A tryptophan on a loop stands out at one side of the binding site on our target, an SHSP domain-containing protein from Agaricomycetidae.

Target sequence: MQVVTLPYKHTLDVDLPSEIRPEMVTISAKKGDRLDIVADAWHKENDCHYEWQIRFPPHDIDMSSVHAKVTEGHLTIDVQRRRSTR

Starting sequence of the 93-residue minibinder: DEEILRRQRRATRRFVRRANPNIIYLFTLIIIFPDSMSEGEERRVYRRANRIHRRFIRALRRKRRPSAREVERYLLVVDPRTLRVSPRYVPPN

Modelled complex:
């Protein structure tokens, strides 16, 4: 997982394993300025489980702003930064 | 708990009924937990939301025709207090 920080947002780029489709990914915005990204392959009984976690500085981001898109096996997650922390 | 699941199932059926069978729908699940929610409650909501989500996606796929060629991307945003699911369309490109 790669993280790019810009003045107004953070962009997370996650390369999805070939067995993971976008609908198998859950993004959880949690207290403590944390994002959990969890992927489980639904069609496999073996452990095809992936987790990514990131914590942001206190008051840095607006957790309600989480947005995701998928292009060619790349999951991109955008989170807006709070203007008051800048 | 059972009432929340009944409401989610109704909303799922409404969306699936109106869904275009020539479109492949791709949904990523997003849950925004309130700061007041304990880790135990978060785990319960997470498991429940994922169960509903998987059933929803499987129902959509059963409607899809074999010749489906279009792909639309949606985000499912779950309100963890009510388990309401709100799809948001994400345009291609």
């Amino acid at each position: 997982m790669q993280v790019v920080t810009l003045p107004y947002k953070h962009t997370l780029d996650v390369d999805l394993p070939s067995e993971i489709r976008p609908e198998m990914v859950t993004i959880s915005a949690k207290k403590g300025d944390r994002l959990d990204i969890v992927a489980d392959a639904w069609h496999k009984e073996n452990d095809c489980h992936y987790e990514w976690q990131i914590r942001f500085p206190p008051h840095d981001i607006d957790m309600s702003s989480v947005h995701a898109k998928v292009t060619e096996g790349h999951l991109t997650i955008d989170v807006q930064r709070r203007r008051s922390t800048r | 708990d059972e009432e929340i699941l009944r409401r989610q199932r109704r909303a799922t059926r409404r969306f699936v009924r109106r869904a275009n069978p020539n479109i492949i729908y791709l949904f990523t699940l997003i849950i925004i937990f309130p700061d007041s929610m304990s880790e135990g409650e978060e785990r319960r909501v997470y498991r429940r939301a994922n169960r509903i989500h998987r059933r929803f996606i499987r129902a959509l796929r059963r409607k899809r025709r074999p010749s489906a060629r279009e792909v639309e991307r949606y985000l499912l945003v779950v309100d963890p207090r009510t388990l309401r699911v709100s799809p948001r369309y994400v345009p291609p490109n």

All structures and effects on binding here are a prediction model's informed guesses, not measurements. Mutations are always in the binder, and each variant is compared with the reference, the best design so far.

## I32L and D35W

Binder Ile32, in the first strand, rests against target Ala29 and Ser64, while loop residue Asp35 meets target Lys31. Is predicted binding worse or better with I32L and D35W? Far worse. No reliable bound arrangement emerges, so contacts cannot tell us which mutation is responsible.

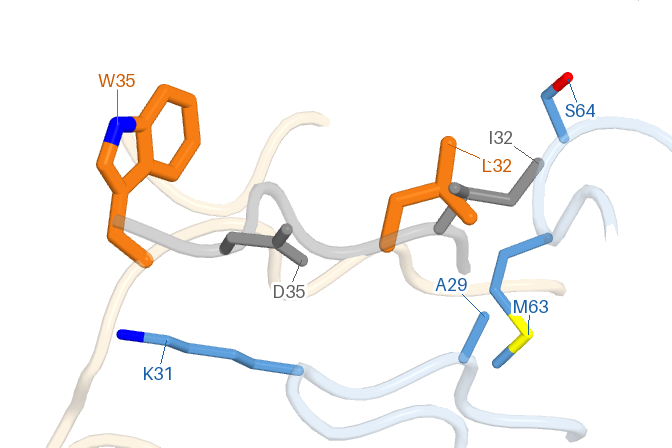
I32L and D35W near target Ala29, Lys31 and Ser64, with old side chains gray, new ones orange and target residues blue. Each close-up shows one of several predicted models, with close polar atoms joined by dashes; only those that persist from model to model count as bonds in the text.

## L29P and F33I

Binder Leu29 pairs its backbone with target Val25 and Ile27, as Phe33 does with target Ala29. Are L29P and F33I likely to make the binder stickier? No, it is predicted to be far less sticky, and its placement becomes uncertain. Proline lacks a backbone amide hydrogen, which probably disrupts the strand pairing.

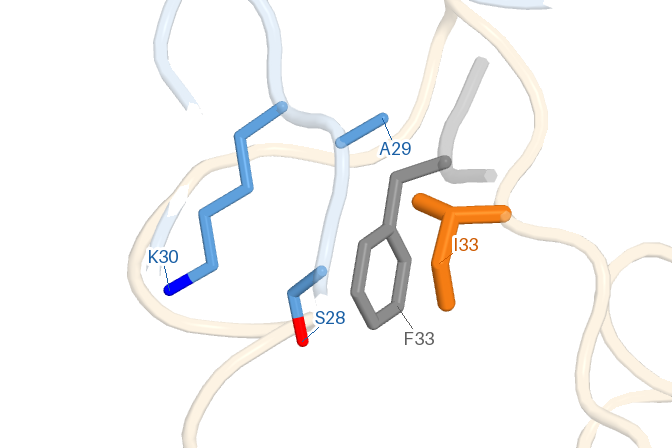
F33I overlaid on the reference pose, beside target Ser28, Ala29 and Lys30.

## T28Y and L29M

Next to Leu29, binder Thr28 hydrogen-bonds to the backbone of target Pro22 and touches target Val25 and Ile27. Is T28Y with L29M an improvement? No, it is a large predicted step backward. Met29 keeps leucine's contacts, but Tyr28 reaches target Ala68 and the binder shifts, perhaps to accommodate the ring.

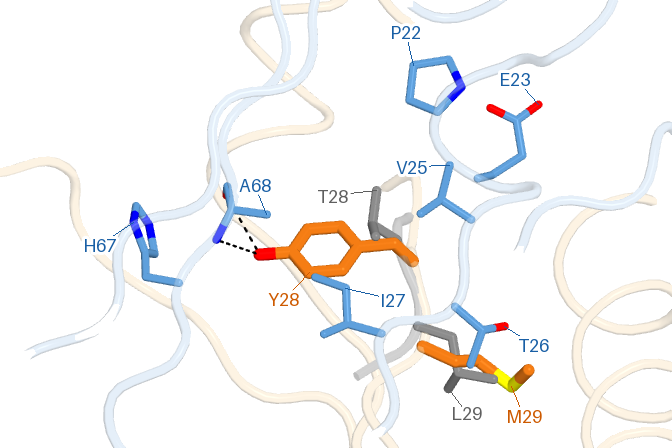
T28Y and L29M among target Pro22, Val25, Ile27 and Ala68.

## D35Y and I57K

Binder Asp35 touches target Lys31, and Ile57, on the binder's second helix, lies against target Glu23 and Trp42. Do D35Y and I57K reduce affinity? Yes, predicted affinity falls sharply. The complex has no convincing geometry; losing a hydrophobic partner for the tryptophan may contribute.

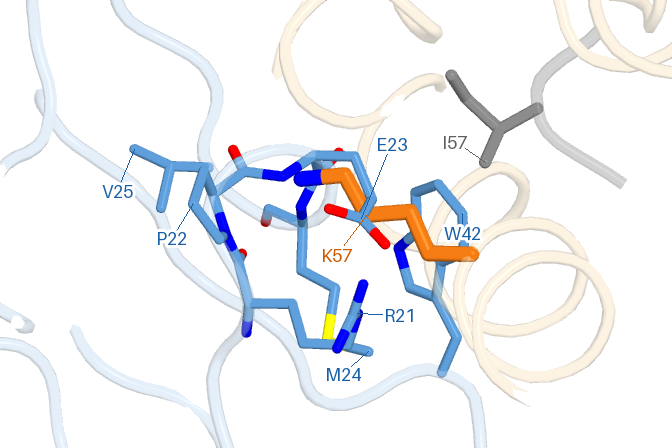
I57K overlaid on the reference pose, near target Glu23 and Trp42.

## L29E and R54A

Binder Leu29 also leans on target Thr26, and helical Arg54 on target Trp42. Is modelled binding worse or better with L29E and R54A? Much worse, with no dependable docking. Glutamate may bring charge into a sheltered spot, while alanine probably cannot reach the tryptophan.

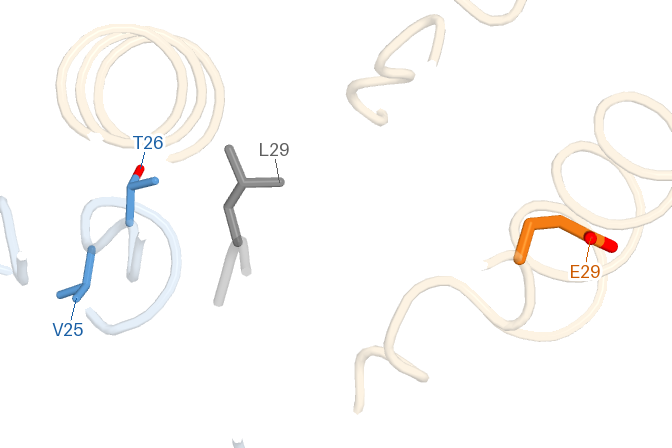
L29E overlaid on the reference pose, beside target Val25 and Thr26.

## I30L and I32L

In the binder's first strand, Ile30 contacts target Ile27 and Val66, and Ile32 contacts target Ala29 and Ser64. Should I30L and I32L make the binder stickier? No, expect it to be far less sticky. Even these conservative mutations leave its position unresolved. Isoleucine branches nearer the backbone, which may suit both the strand and the local packing.

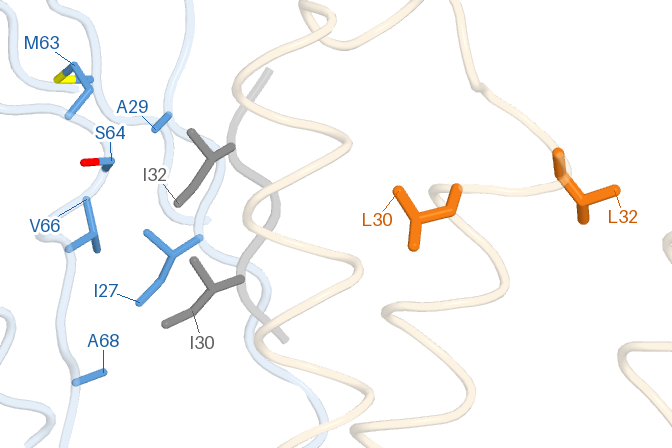
I30L and I32L overlaid on the reference pose, near target Ile27, Ala29, Ser64 and Val66.

## F27Y and I32W

Binder Phe27 only grazes target Pro22 and Glu23, across the strand's length from Ile32 at target Ala29 and Ser64. Does F27Y with I32W improve on the reference? No, it is predicted to be on par. Trp32 touches target Ala29 and Met63, hydrogen-bonding to the latter's backbone, while binder Leu75 loses its contacts. Gains and losses may cancel, and the start remains the reference.

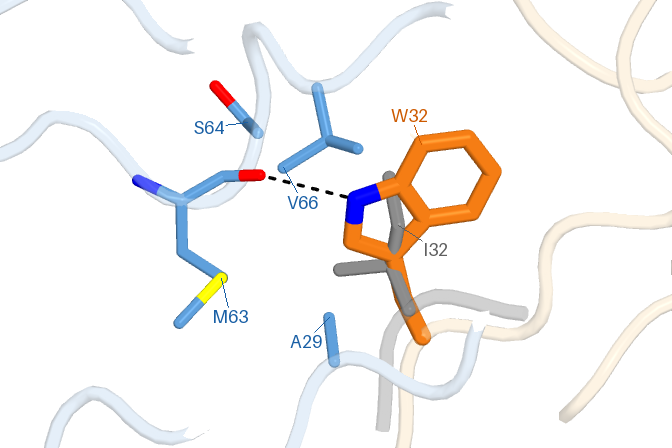
I32W beside target Ala29, Met63 and Ser64.

## L26F and L75N

Binder Leu26, in the first strand, skims target Arg21 and Glu23; Leu75, in the second, lies on target His67 and Ala68. Do L26F and L75N reduce affinity? No, predicted affinity increases, and this variant becomes the reference.

Asn75 keeps leucine's partners and adds a hydrogen bond to the backbone of target Ala68, whereas Phe26 hardly reaches target Pro22. Binder Glu42 also gains a salt bridge to target Lys31, and Arg88 a bond to target Ser64. An amide satisfying exposed backbone is a plausible explanation, though neither mutation is tested alone.

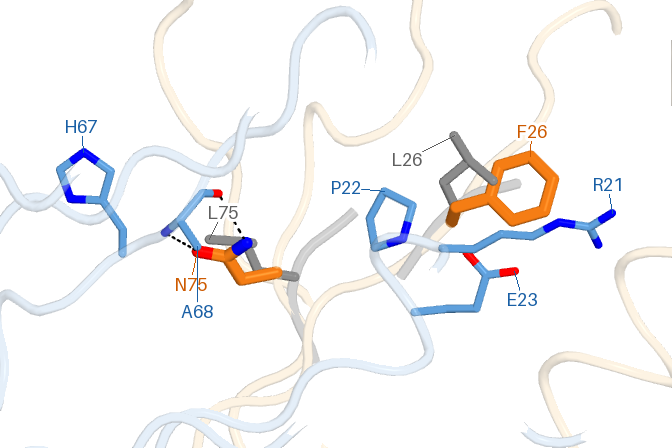
L75N and L26F with target Pro22, His67 and Ala68.

## I32K and E42D

Binder Ile32 still meets target Ala29 and Ser64, and helical Glu42 forms salt bridges with target Lys30 and Lys31. Is computed binding worse or better with I32K and E42D? Worse. Lys32 retains only target Ala29, and Asp42 only target Lys30. Charge in a hydrophobic position, a shorter acid, or both could be responsible.

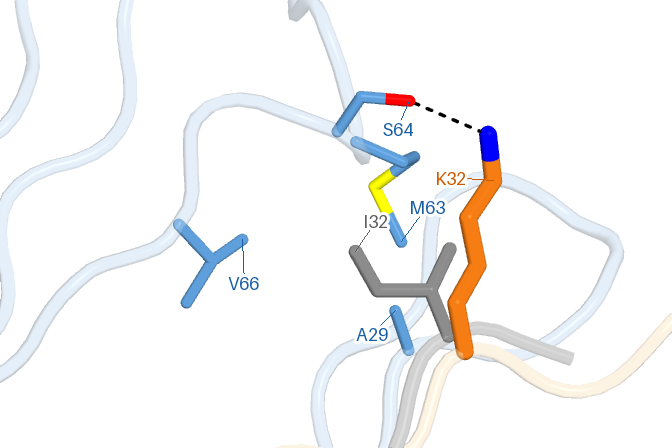
I32K near target Ala29, Met63 and Ser64.

## R13N and E72A

Binder Arg13, in the first helix, and Glu72, in the second strand, have no lasting target partners. Are R13N and E72A likely to add stickiness? No, predicted binding is about unchanged. Neither replacement engages the target, which probably explains the indifference.

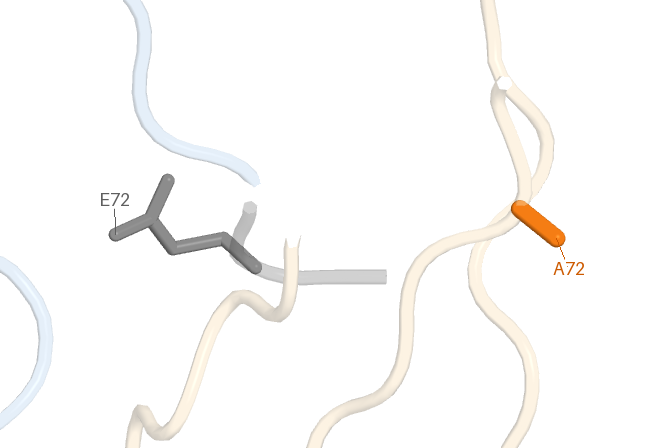
E72A with the reference binder overlaid on the new pose and no target residue close enough to draw.

## L29Y and V71A

Binder Leu29 lies over target Thr26, while second-strand Val71 makes no consistent contact. Is L29Y with V71A an improvement? No, the prediction is a major setback, without a trustworthy pose. Tyrosine may crowd the paired strands, or alanine may weaken the binder's own fold.

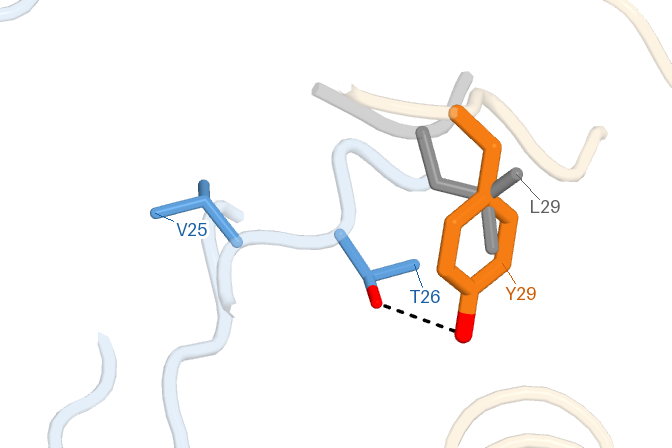
L29Y beside target Val25 and Thr26.

## I30R and I32Y

Binder Ile30 now rests on target Val66 and His67, and Ile32 on target Ala29 and Ser64. Do I30R and I32Y reduce affinity? Yes, modelled affinity drops greatly. Tyr32 keeps its predecessor's partners, but Arg30 trades packing for a hydrogen bond to the backbone of target Val66. That bond probably cannot repay the cost of placing charge on a hydrophobic surface.

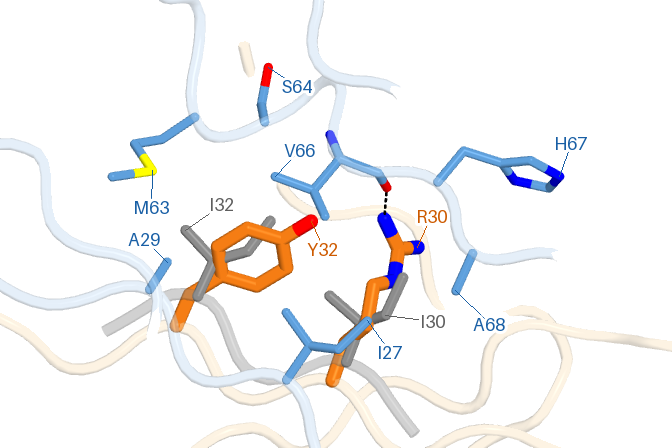
I30R and I32Y among target Ala29, Ser64, Val66 and His67.

## E72P and R88M

Binder Glu72 has no regular partner, while third-strand Arg88 hydrogen-bonds to the backbone of target Ser64 and Val66. Is predicted binding worse or better with E72P and R88M? Neither; it is about the same. Met88 settles against target His67 and binder Val90 against target Lys69, perhaps offsetting the lost bonds.

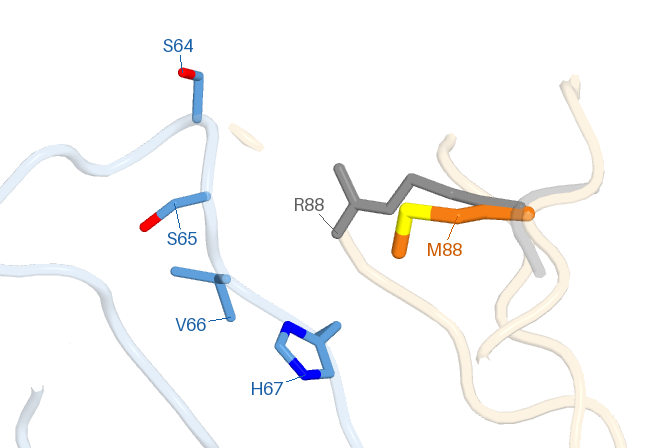
R88M near target Ser64, Val66 and His67.

## I30A and I32L

Return to binder Ile30, on target Val66 and His67, and Ile32, on target Ala29 and Ser64. Would I30A and I32L make the binder stickier? No, far less sticky in the prediction, with no settled placement. Alanine may leave a gap, but every variant containing I32L fares this way, so we cannot separate the causes.

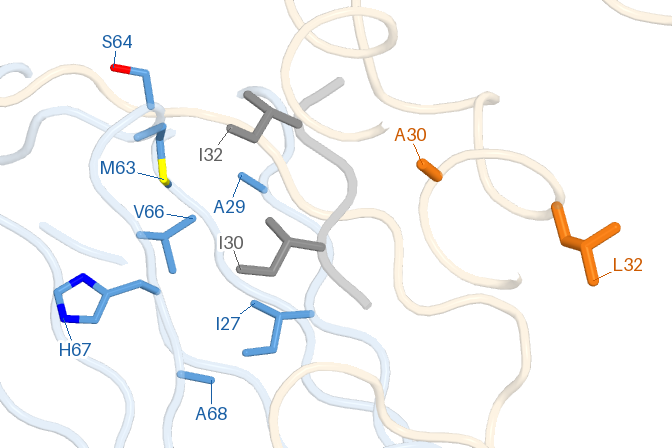
I30A and I32L overlaid on the reference pose, near target Ala29, Ser64, Val66 and His67.

## F27W and E42D

Binder Phe27 brushes target Pro22 and Glu23, and Glu42 pairs with target Lys30 and Lys31. Is F27W with E42D an improvement? No, its computed binding is comparable. Trp27 rests on target Glu23, while Asp42 touches target Lys30 without a salt bridge. A new bridge from binder Glu39 to target Arg34 may compensate. This hints that I32K drove the earlier loss alongside E42D.

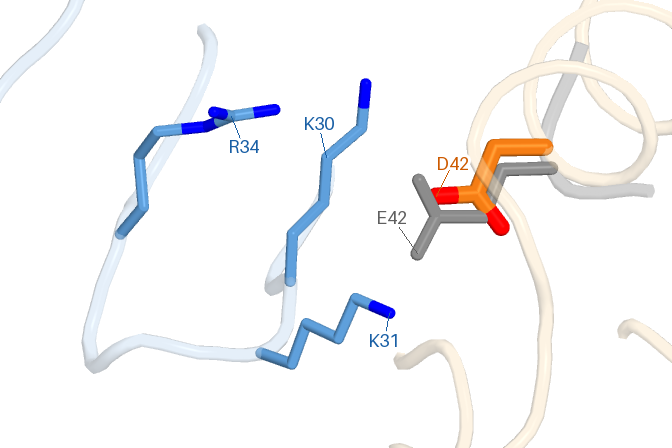
E42D with target Lys30, Lys31 and Arg34.

## T28W and F33M

Binder Thr28 bonds to the backbone of target Pro22, and Phe33 covers target Ser28 and Lys30. Do T28W and F33M reduce affinity? Yes, predicted affinity decreases steeply. Trp28 spreads across target Ala68 to Val70 but gives up threonine's bond, and Met33 loses target Ser28. Broader contact apparently cannot replace the original fit.

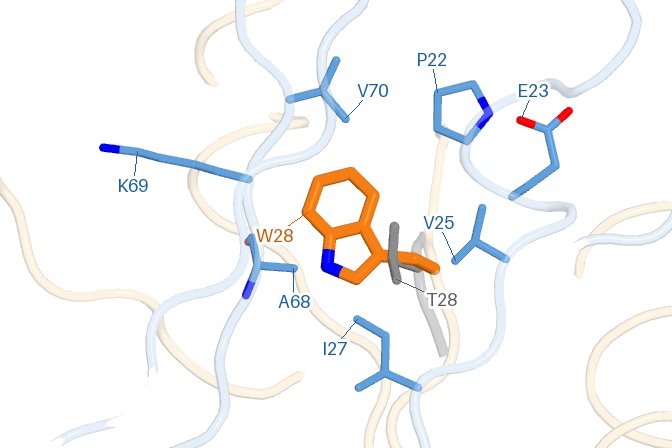
T28W among target Pro22, Ala68, Lys69 and Val70.

## F26L and E70R

Binder Phe26 scarcely meets target Pro22, and second-strand Glu70 has no stable contact. Is predicted binding worse or better with F26L and E70R? Far better, and this variant becomes the reference.

The restored Leu26 nestles against target Pro22. Binder Phe27 now pairs its backbone with target Glu23, Ile32 reaches target Met63, and Arg73 bonds to the backbone of target Val70. Arg70 itself has no steady partner, so direct contacts do not explain its role. Leucine may let the strand sit closer, or the charge reversal may act indirectly.

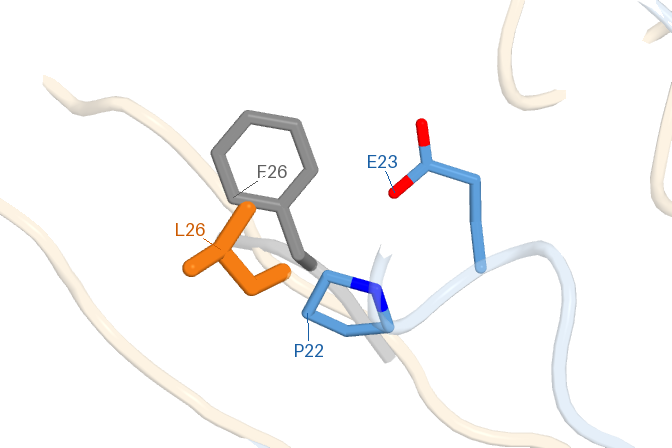
F26L beside target Pro22 and Glu23.

## E39D and I57K

On the binder's second helix, Glu39 just reaches target Lys31, and Ile57 lies against target Glu23 and Trp42. Are E39D and I57K likely to increase stickiness? No, it is expected to decrease. Asp39 forms a salt bridge with target Lys31, and Lys57 with target Glu23. Yet Lys57 leaves the tryptophan, binder His53 and Arg61 lose their bonds to target Glu23, and Asn50 loses target Thr26. The new charge pairs seem to cost more than they provide.

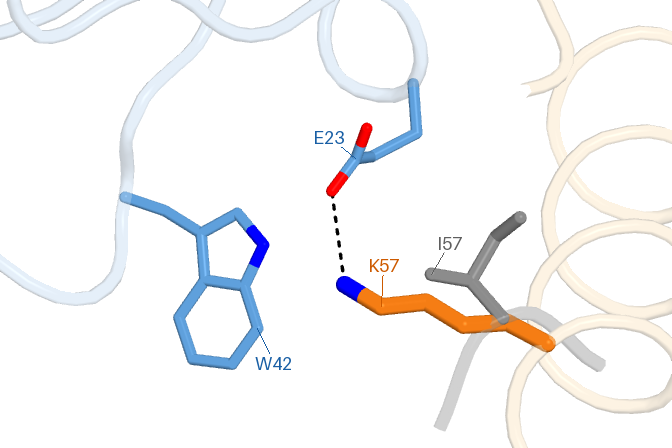
I57K beside target Glu23 and Trp42.

## N50Q and V90I

Binder Asn50 hydrogen-bonds from the helix to target Thr26, and loop residue Val90 touches target Lys69. Does N50Q with V90I improve on the reference? No, it is predicted to be level, and neither mutation is kept. Gln50 preserves the bond and Ile90 adds target His67, perhaps balancing packing lost by binder Ile31 and Tyr46.

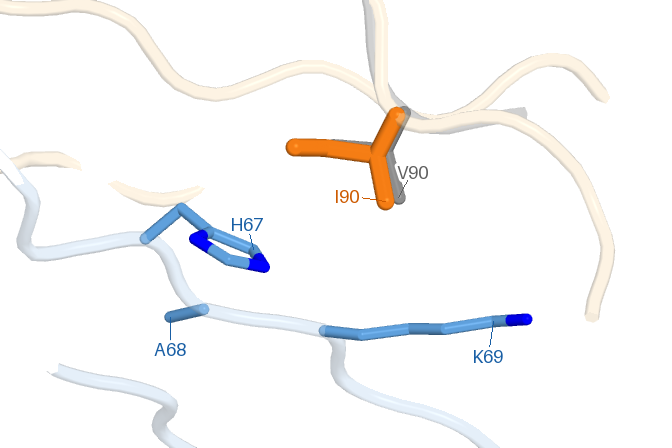
V90I near target His67, Ala68 and Lys69.

## What the target wants

The best design is the F26L and E70R variant, predicted to bind far better than the start. With Leu26 restored, it differs from the start only by E70R and L75N.

Final sequence: DEEILRRQRRATRRFVRRANPNIIYLFTLIIIFPDSMSEGEERRVYRRANRIHRRFIRALRRKRRPSARRVERYNLVVDPRTLRVSPRYVPPN

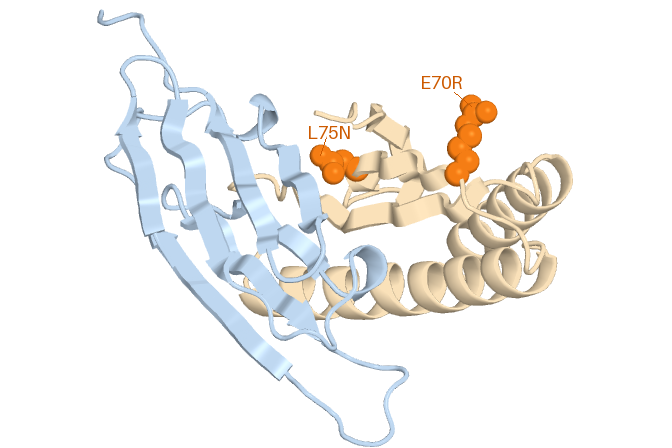
The final complex, with the target pale blue, the binder pale orange, and the E70R and L75N side chains as orange spheres.

The predictions favor a binder whose residues 27 to 33 pair backbones with the target from Glu23 to Ala29. Along that binder segment, they favor small, polar Thr28, hydrophobic Leu29, Ile30 and Ile32, and aromatic Phe33, although tryptophan can be accommodated at 32. On the adjoining helix, they favor hydrophobic Ile57 against target Trp42 and accept either amide at 50 facing target Thr26. The best design also offers Asn75 to the backbone of target Ala68 and combines Leu26 with Arg70, whose separate contributions remain unknown.

Binder positions 13, 27, 42, 72, 88 and 90 appear more forgiving. Because mutations come in pairs, the warnings are inferences: avoid large rings at binder positions 28 and 35; proline, glutamate or tyrosine at 29; replacing Ile30; leucine or lysine at 32; and lysine at 57. In these predictions, an added contact rarely pays if it disturbs the paired strand or the packing around it.